The FliJ surface considered here poses a mixed chemical problem: its helices present aliphatic and aromatic side chains among many charged ones, so a partner has to cover hydrocarbon while accommodating the charges alongside it. The target is the flagellar protein FliJ from Ignavibacteriota, possibly a single domain of it, and the binder is a 66-residue minibinder.

Target sequence: MYSVIIRREVFSKMNAINQHIAAIKQQLNQVLFGLNGINDYNFDEKMELVNQRLLSIKHKREEMLKNYDKSDLQQFNSEFENIIKEINNKFDNMIKERTELKNKFGEELKVKQNEKKLVNYKR

Starting binder: DEELIKALKKEYKETKKLLAEAEASGGDSEAEAELLEKIAEELRFMIKFPGAKEMFREIFNSENKF

Here is the predicted structure of the unmutated complex.
């Protein structure tokens, strides 16, 4: 009787942990999906949804660290590595792409300003 | 970080000022105003990323892993 009760409690705990891990992984996939779907027309809406989802993930992990032993949770860290890398790469690429566009428009602006100066000078 | 955000916001304000000046100058500055609008929009988008990236980094830093 005592041994059966302990096994049921451990089994129930690991099932709960697995469900929480799966939920976090799904939320991380939704962050990446949201970032991949950003365009100029939906930018503000999509970024707000990304921020709210990141906050939700943060709160879920904090709750898990309160409710479960860290030693029980640590085995799942490797399951996040690939998606974390993908999301970090996506942020870096989006920053890079927007910076390159801004710089391109800045160079075009300099050309237009120089053309205007030459016309005005000759006149 | 905070330095990046400050720099982007400063550049955004300067760009909006230049845009207003170009629009006030009329047709001679139409091409410049169009480019300044594009630059300002890119800066507006770029300002949104550092906060989200920092939040993501804080969630998954090595000291807070399970």
């Amino acid at each position: 009787m005592y041994s059966v009760i302990i096994r049921r409690e451990v089994f129930s705990k690991m099932n709960a942990i697995n469900q929480h891990i799966a939920a976090i992984k799904q939320q991380l996939n939704q962050v990446l999906f949201g970032l991949n779907g950003i365009n100029d027309y939906n930018f503000d809406e999509k970024m707000e949804l990304v921020n709210q989802r990141l906050l939700s993930i943060k709160h879920k992990r904090e709750e898990m660290l309160k409710n479960y032993d860290k030693s029980d949770l640590q085995q799942f860290n490797s399951e996040f590595e690939n998606i974390i890398k993908e999301i970090n790469n996506k942020f870096d690429n989006m920053i890079k792409e927007r910076t390159e566009l801004k710089n391109k428009f800045g160079e075009e602006l300099k050309v237009k300003q120089n053309e205007k100066k030459l016309v005005n000078y000759k006149r | 970080d905070e330095e990046l955000i400050k720099a982007l916001k400063k550049e955004y304000k300067e760009t909006k000022k230049l845009l207003a000046e170009a629009e006030a100058s009329g047709g001679d500055s139409e091409a410049e105003a169009e480019l300044l609008e594009k630059i300002a929009e890119e800066l507006r988008f770029m300002i949104k990323f550092p906060g989200a990236k920092e939040m993501f980094r804080e969630i998954f830093n090595s000291e807070n892993k399970f």

All structures and changes in binding are computed by a model that assesses predicted interfaces; none is measured. Each round makes swaps in the template, the best binder so far, and is compared with it. Initially, most contacts come from the binder's second helix (helix 2) and terminal Phe66.

## Round 1: positions 39 and 55

The variant with p.Ile39Lys and p.Met55Phe is predicted to bind about as well as the template. In helix 2, Lys39 stays against target Lys102 but gives up Phe105, while the Phe55 ring extends beyond target Leu54 to Leu55 and Lys58. Lost and gained coverage may cancel. The template stands.

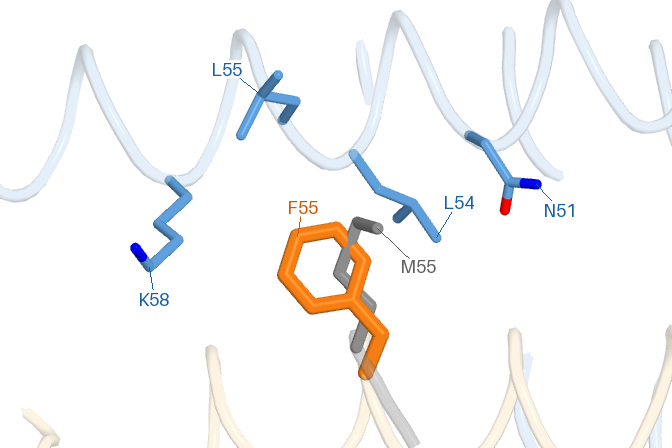
The p.Met55Phe swap near target Leu54, Leu55 and Lys58, with the old side chain gray, the new one orange and target residues blue. The close-ups each come from a single predicted structure, whose polar contacts are dashed; a bond that most other predictions lack is treated as absent in the text.

## Round 2: positions 28 and 32

Together, p.Asp28Ser and p.Glu32Lys push predicted binding downward. Loop residue Asp28 only grazes target Lys116, and serine makes no lasting contact. Lys32 keeps target Leu109 but loses Gln113 and the salt bridge to Lys116, whose hydrogen bond with binder Ser29 also goes. Removing acids and adding a base beside a target lysine is the likely cost. Neither swap is kept.

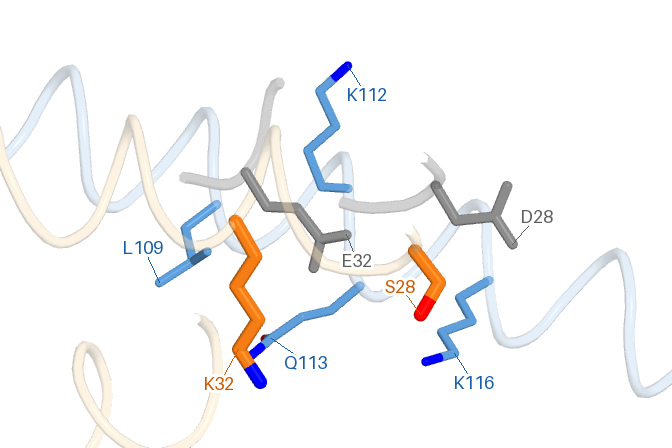
The p.Glu32Lys and p.Asp28Ser swaps with target Leu109, Lys112, Gln113 and Lys116.

## Round 3: positions 42 and 45

Given p.Glu42Asp and p.Phe45Arg, the model expects diminished binding. Midway along helix 2, the shorter Asp42 still pairs with target Arg98 but no longer reaches Leu101, Lys102 or Phe105. Arg45 gains a salt bridge to target Asp40, yet sits near the like charge of Arg98. Either lost coverage or repulsion could be responsible, and both swaps are dropped.

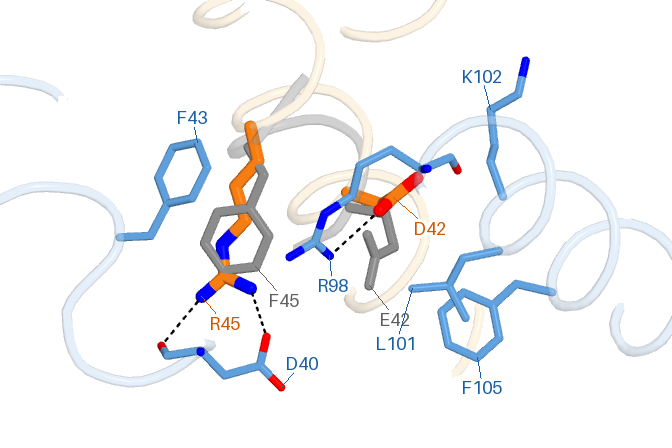
The p.Glu42Asp and p.Phe45Arg swaps with target Asp40, Arg98, Leu101, Lys102 and Phe105.

## Round 4: positions 49 and 59

For p.Phe49Leu with p.Ile59Asn, the computed effect is inconsequential. Leu49 retains the hydrophobic patch of target Phe43, Met47, Met94 and Ile95 and adds Phe91, suggesting that a ring is unnecessary. Asn59 leaves target Leu54 but preserves the backbone hydrogen bond to Arg61. The template is unchanged.

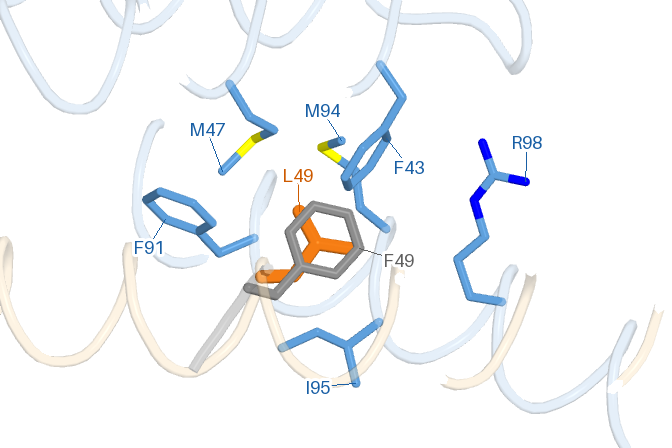
The p.Phe49Leu swap among target Phe43, Met47, Phe91, Met94 and Ile95.

## Round 5: positions 42 and 49

With p.Glu42Leu and p.Phe49Trp, the binder ends up binding worse in the model. Leu42 covers the same target surface as glutamate but cannot form the salt bridge to Arg98. Trp49 leaves target Phe43, reaches Leu35 and Ile38, and hydrogen-bonds to the Phe91 backbone. The missing polar partner for Arg98, or the bulk of the indole, may outweigh these additions. Both are discarded.

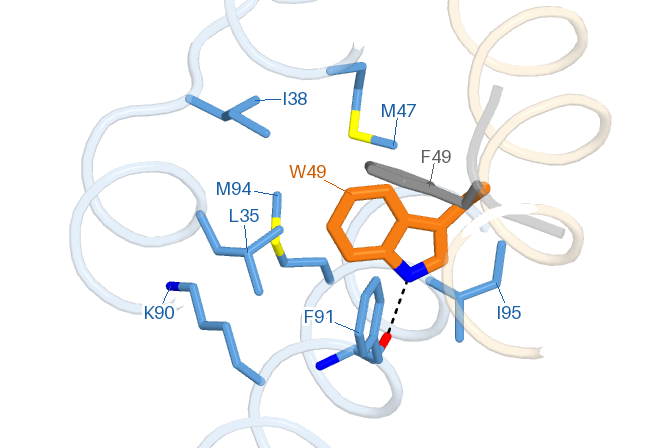
The p.Phe49Trp swap with target Leu35, Ile38, Met47, Phe91, Met94 and Ile95.

## Round 6: positions 11, 36 and 38

The variant carrying p.Glu11Arg, p.Leu36Phe and p.Lys38Arg is a far weaker predicted binder. In helix 1, Arg11 loses glutamate's salt bridge and packing with target Lys102. Phe36 and Arg38 still meet target Leu109 and Phe105, respectively, so the charge reversal is the leading suspect, although it is not tested alone. The template stays.

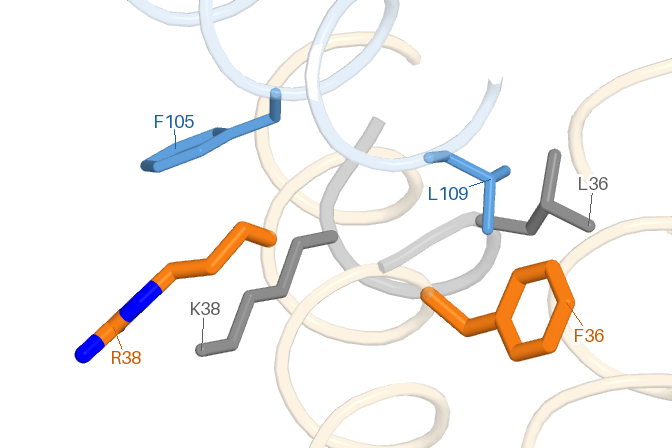
The p.Leu36Phe and p.Lys38Arg swaps beside target Phe105 and Leu109.

## Round 7: positions 35, 36 and 45

Combining p.Leu35Gln, p.Leu36Val and p.Phe45Leu lowers predicted binding. Gln35 trades packing against target Phe105 for hydrogen bonds to its backbone and to Glu108, while Val36 keeps Leu109. Leu45 touches target Phe43 but not Asp40 or Arg98. Exposed hydrogen bonds compete with water and may not repay the lost packing. None is retained.

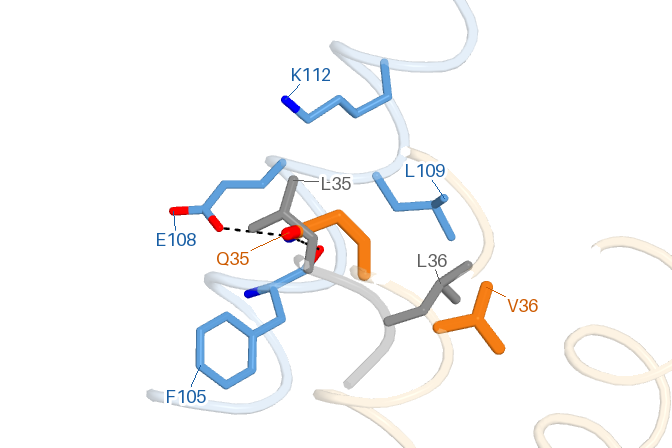
The p.Leu35Gln and p.Leu36Val swaps with target Phe105, Glu108, Leu109 and Lys112.

## Round 8: positions 44, 49 and 60

Given p.Arg44Glu, p.Phe49Leu and p.Phe60Gln, the model expects greatly diminished binding. Glu44 loses the salt bridge to target Asp44, and polar Gln60 abandons Leu28, Ile57, Arg61 and Ile84. The binder shifts, leaving Leu49 against target Met47 and Asn51. Since Leu49 is tolerated in round 4, the other swaps are likelier causes. The set is rejected.

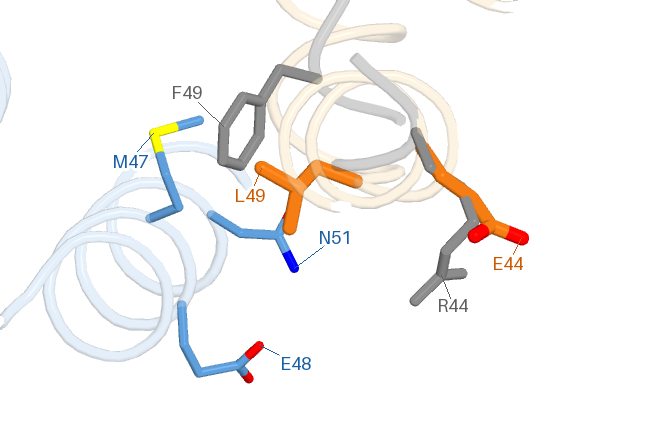
The p.Phe49Leu and p.Arg44Glu swaps near target Met47, Glu48 and Asn51, with the old binder laid onto the new pose.

## Round 9: positions 32, 48 and 53

For p.Glu32Lys, p.Lys48Leu and p.Lys53Glu, the computed verdict is strongly detrimental. Lys32 again forfeits target Lys116, while Leu48 keeps Phe43. Glu53 turns a salt bridge with target Asp92 into a meeting of like charges, although binder Arg57 now pairs with that aspartate. The charge reversals plausibly compound each other, and the template stands.

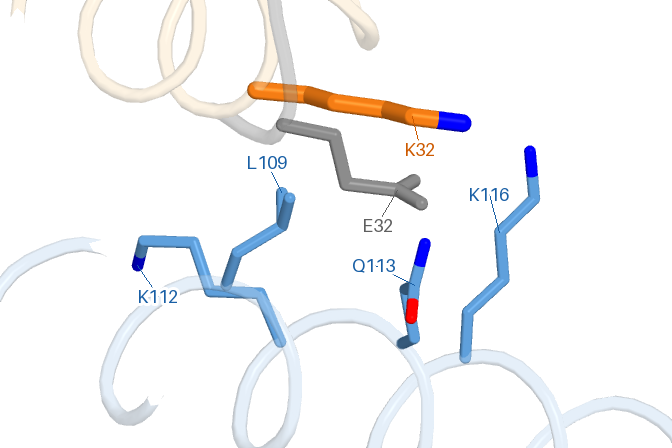
The p.Glu32Lys swap with target Leu109, Lys112, Gln113 and Lys116.

## Round 10: positions 36, 45 and 66

With p.Leu36Tyr, p.Phe45Ile and p.Phe66Arg, the binder is predicted to bind far worse. Terminal Phe66 nestles among target Ile21, Arg61, Met64, Leu65, Leu73 and Phe80, whereas Arg66 finds no stable partner. The binder docks differently, with Tyr36 at target Lys102 and Phe105, and Ile45 at Phe43, Asp44 and Met47. Loss of a hydrophobic anchor could explain the rearrangement. Nothing carries forward.

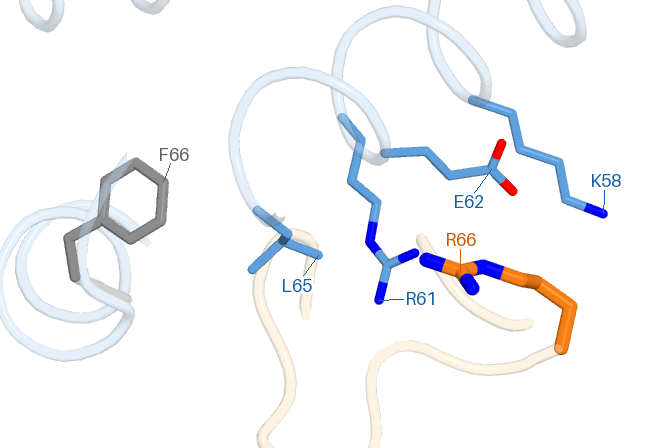
The p.Phe66Arg swap near target Lys58, Arg61, Glu62 and Leu65, with the old binder laid onto the new pose.

## Round 11: positions 45, 49 and 56

The variant with p.Phe45Lys, p.Phe49Leu and p.Phe56Leu is a stronger predicted binder. Lys45 keeps target Phe43 and Arg98, despite the latter's like charge, and forms a salt bridge to Asp40. Leu49 again adds target Phe91. Leu56 holds target Leu54, Ile84 and Ile87 but releases Asn88 and Phe91, while binder Phe60 gains Phe80. Slimmer side chains may let the helix seat better, though no single swap can be credited. This becomes the template.

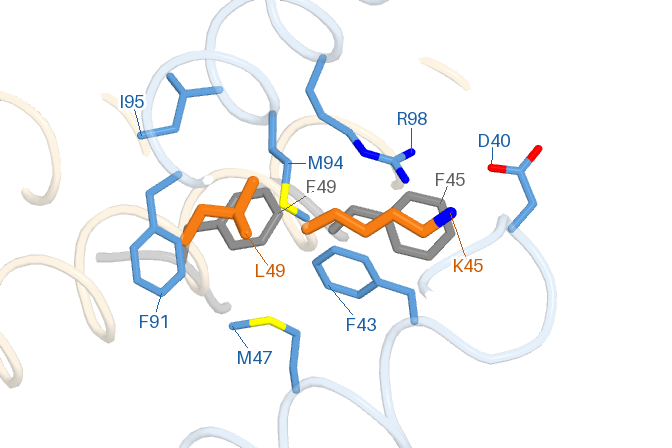
The p.Phe49Leu and p.Phe45Lys swaps with target Asp40, Phe43, Met47, Phe91, Ile95 and Arg98.

## Round 12: positions 39 and 50

Together, p.Ile39Lys and p.Pro50Ala push predicted binding upward. Lys39 again keeps target Lys102 and loses Phe105, Ala50 only brushes Ile95 where proline rested against it, and binder Lys45 loses its bridge to Asp40. These contacts do not explain the gain. Replacing proline may favor helix 2, but that swap is not isolated. Both enter the template.

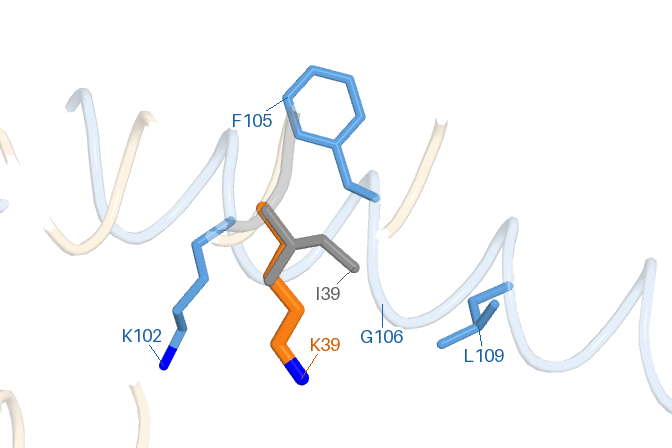
The p.Ile39Lys swap near target Lys102, Phe105, Gly106 and Leu109.

## Round 13: positions 32, 38 and 45

Given p.Glu32Leu, p.Lys38His and p.Lys45Glu, the model expects essentially unaltered binding. Leu32 exchanges target Leu109 and the Lys116 bridge for contact with Lys112, and His38 stays on Phe105. Glu45 takes over the bridge to target Arg98 from binder Glu42. Relief of repulsion there may offset the loss at Lys116. The template is retained.

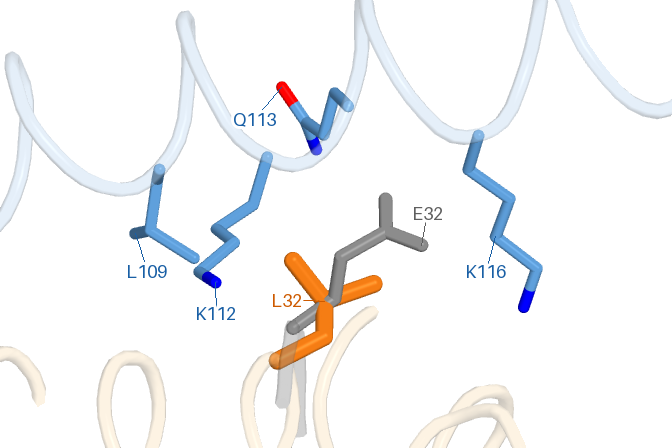
The p.Glu32Leu swap with target Leu109, Lys112, Gln113 and Lys116.

## Round 14: positions 28 and 44

For p.Asp28Glu with p.Arg44Ala, the computed effect is negligible. The longer loop acid still only skims target Lys116. Ala44 gives up the bridge to target Asp44, while binder Lys45 regains Asp40, so the Arg44 pairing appears dispensable or replaceable. Neither swap is adopted.

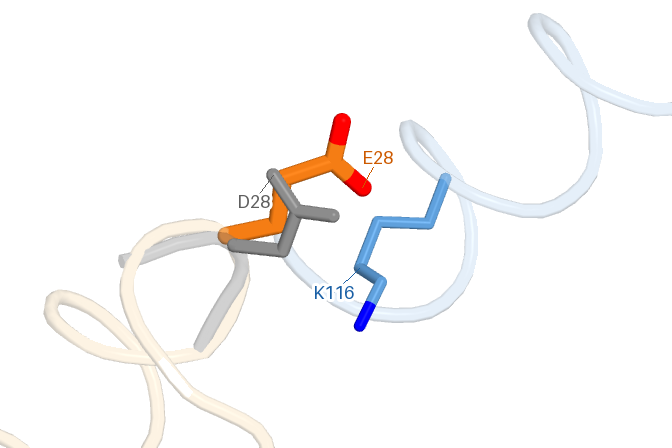
The p.Asp28Glu swap beside target Lys116.

## Round 15: positions 35 and 36

With p.Leu35Ala and p.Leu36Tyr, the binder is modelled as binding about as well as before. Both still touch target Leu109; Ala35 loses Glu108, and Tyr36 adds a hydrogen bond to Gln113. Tyr36 is tolerated here, which points to its companion swaps as the cause in round 10. The template stays.

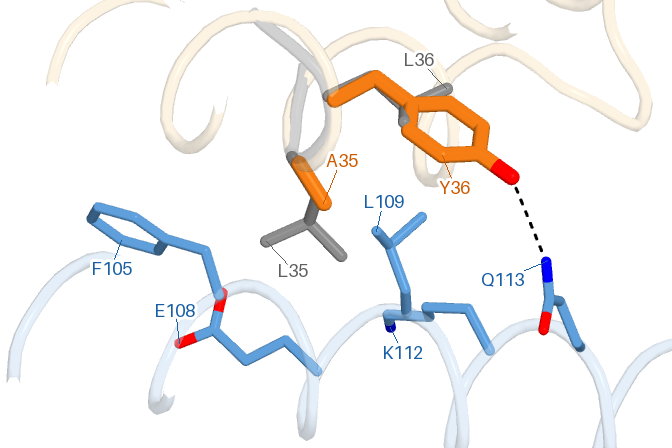
The p.Leu35Ala and p.Leu36Tyr swaps with target Glu108, Leu109 and Gln113.

## Round 16: positions 44 and 46

The variant with p.Arg44Lys and p.Met46Ser is predicted to be about as effective as the template. Lys44 does not sustain the bridge to target Asp44, and little Ser46 scarcely reaches Arg98 and Thr99, which methionine covers. Binder Lys45 again pairs with target Asp40, perhaps compensating. Neither swap is kept.

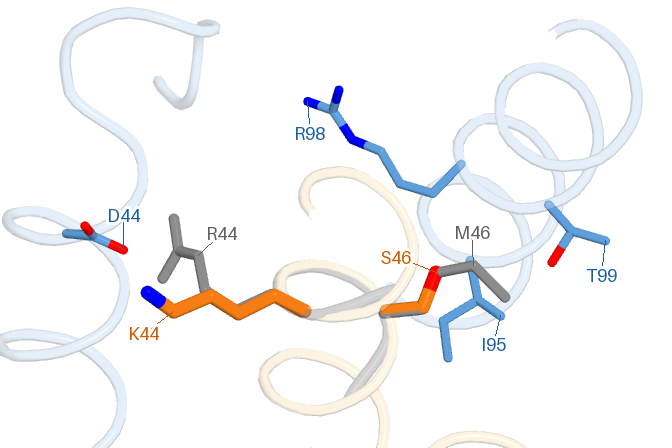
The p.Met46Ser and p.Arg44Lys swaps with target Asp44, Ile95, Arg98 and Thr99.

## Round 17: positions 56 and 59

Introducing p.Leu56Val and p.Ile59Val leaves predicted binding about level. Late in helix 2, Val56 keeps target Leu54 and trades Ile87 for Ile84. Val59 loses target Leu54 but retains Lys58 and the backbone bond to Arg61, which needs no particular side chain. Smaller aliphatic groups seem sufficient, but the template stands.

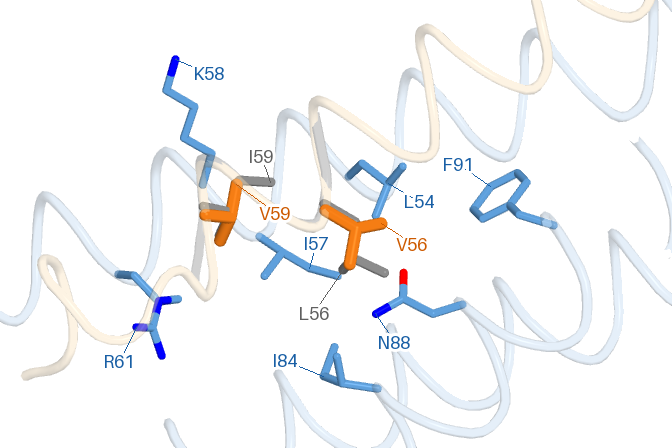
The p.Leu56Val and p.Ile59Val swaps with target Leu54, Lys58, Arg61 and Ile84.

## Round 18: positions 28, 42 and 60

Given p.Asp28Glu, p.Glu42Gln and p.Phe60Ile, the model expects little change in binding. Glu28 remains marginal to target Lys116. Gln42 hydrogen-bonds to target Arg98 and preserves Leu101, Lys102 and Phe105, suggesting that reach and polarity matter more than charge. Ile60 keeps only Ile84 of the ring's target neighbors, and the contacts do not explain why this costs so little. The template is unchanged.

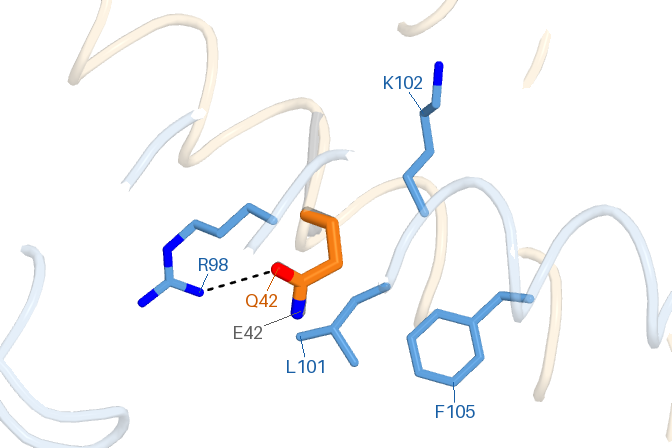
The p.Glu42Gln swap with target Arg98, Leu101, Lys102 and Phe105.

## The resulting design

The best design is the round 12 template, carrying p.Ile39Lys, p.Phe45Lys, p.Phe49Leu, p.Pro50Ala and p.Phe56Leu. It is predicted to bind better than the starting binder, with a confidently modelled interface.

Final binder: DEELIKALKKEYKETKKLLAEAEASGGDSEAEAELLEKKAEELRKMIKLAGAKEMLREIFNSENKF

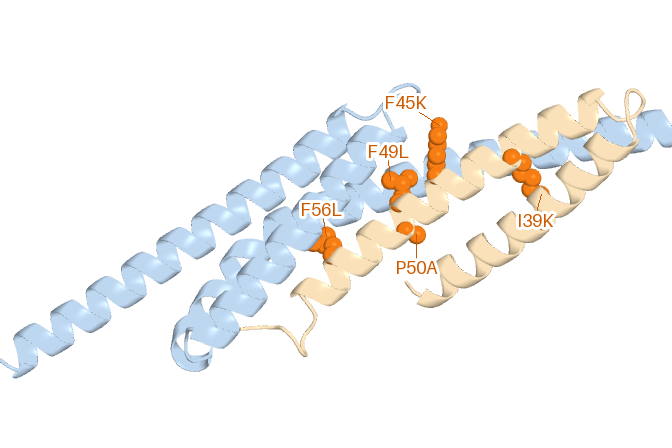
The whole final complex, with the target pale blue, the binder pale orange and side chains that differ from the start as orange spheres.

Because swaps are made in groups, preferences at individual positions remain inferences. The predictions favor a hydrophobic core of moderate bulk: binder Leu49 against target Phe43, Met47, Phe91, Met94 and Ile95, leucine or valine at binder position 56 against target Leu54, a nonpolar residue at 60 near target Ile84, and Phe66 in the pocket around target Leu65 and Phe80. Around that core, they favor binder Glu11 opposite target Lys102, Lys53 opposite target Asp92, glutamate or glutamine at 42 toward target Arg98, and glutamate, or possibly leucine, at 32 near target Lys116. Lysine or glutamate suits binder position 45, and Ala50 with Lys39 is preferred to the original pair, while positions 28, 44 and 46 appear more permissive.

The predictions argue against reversing the charges at binder positions 11, 32 and 53, against aspartate or leucine at 42 and perhaps tryptophan at 49, and against polar or charged replacements for the hydrophobic residues at 60 and 66.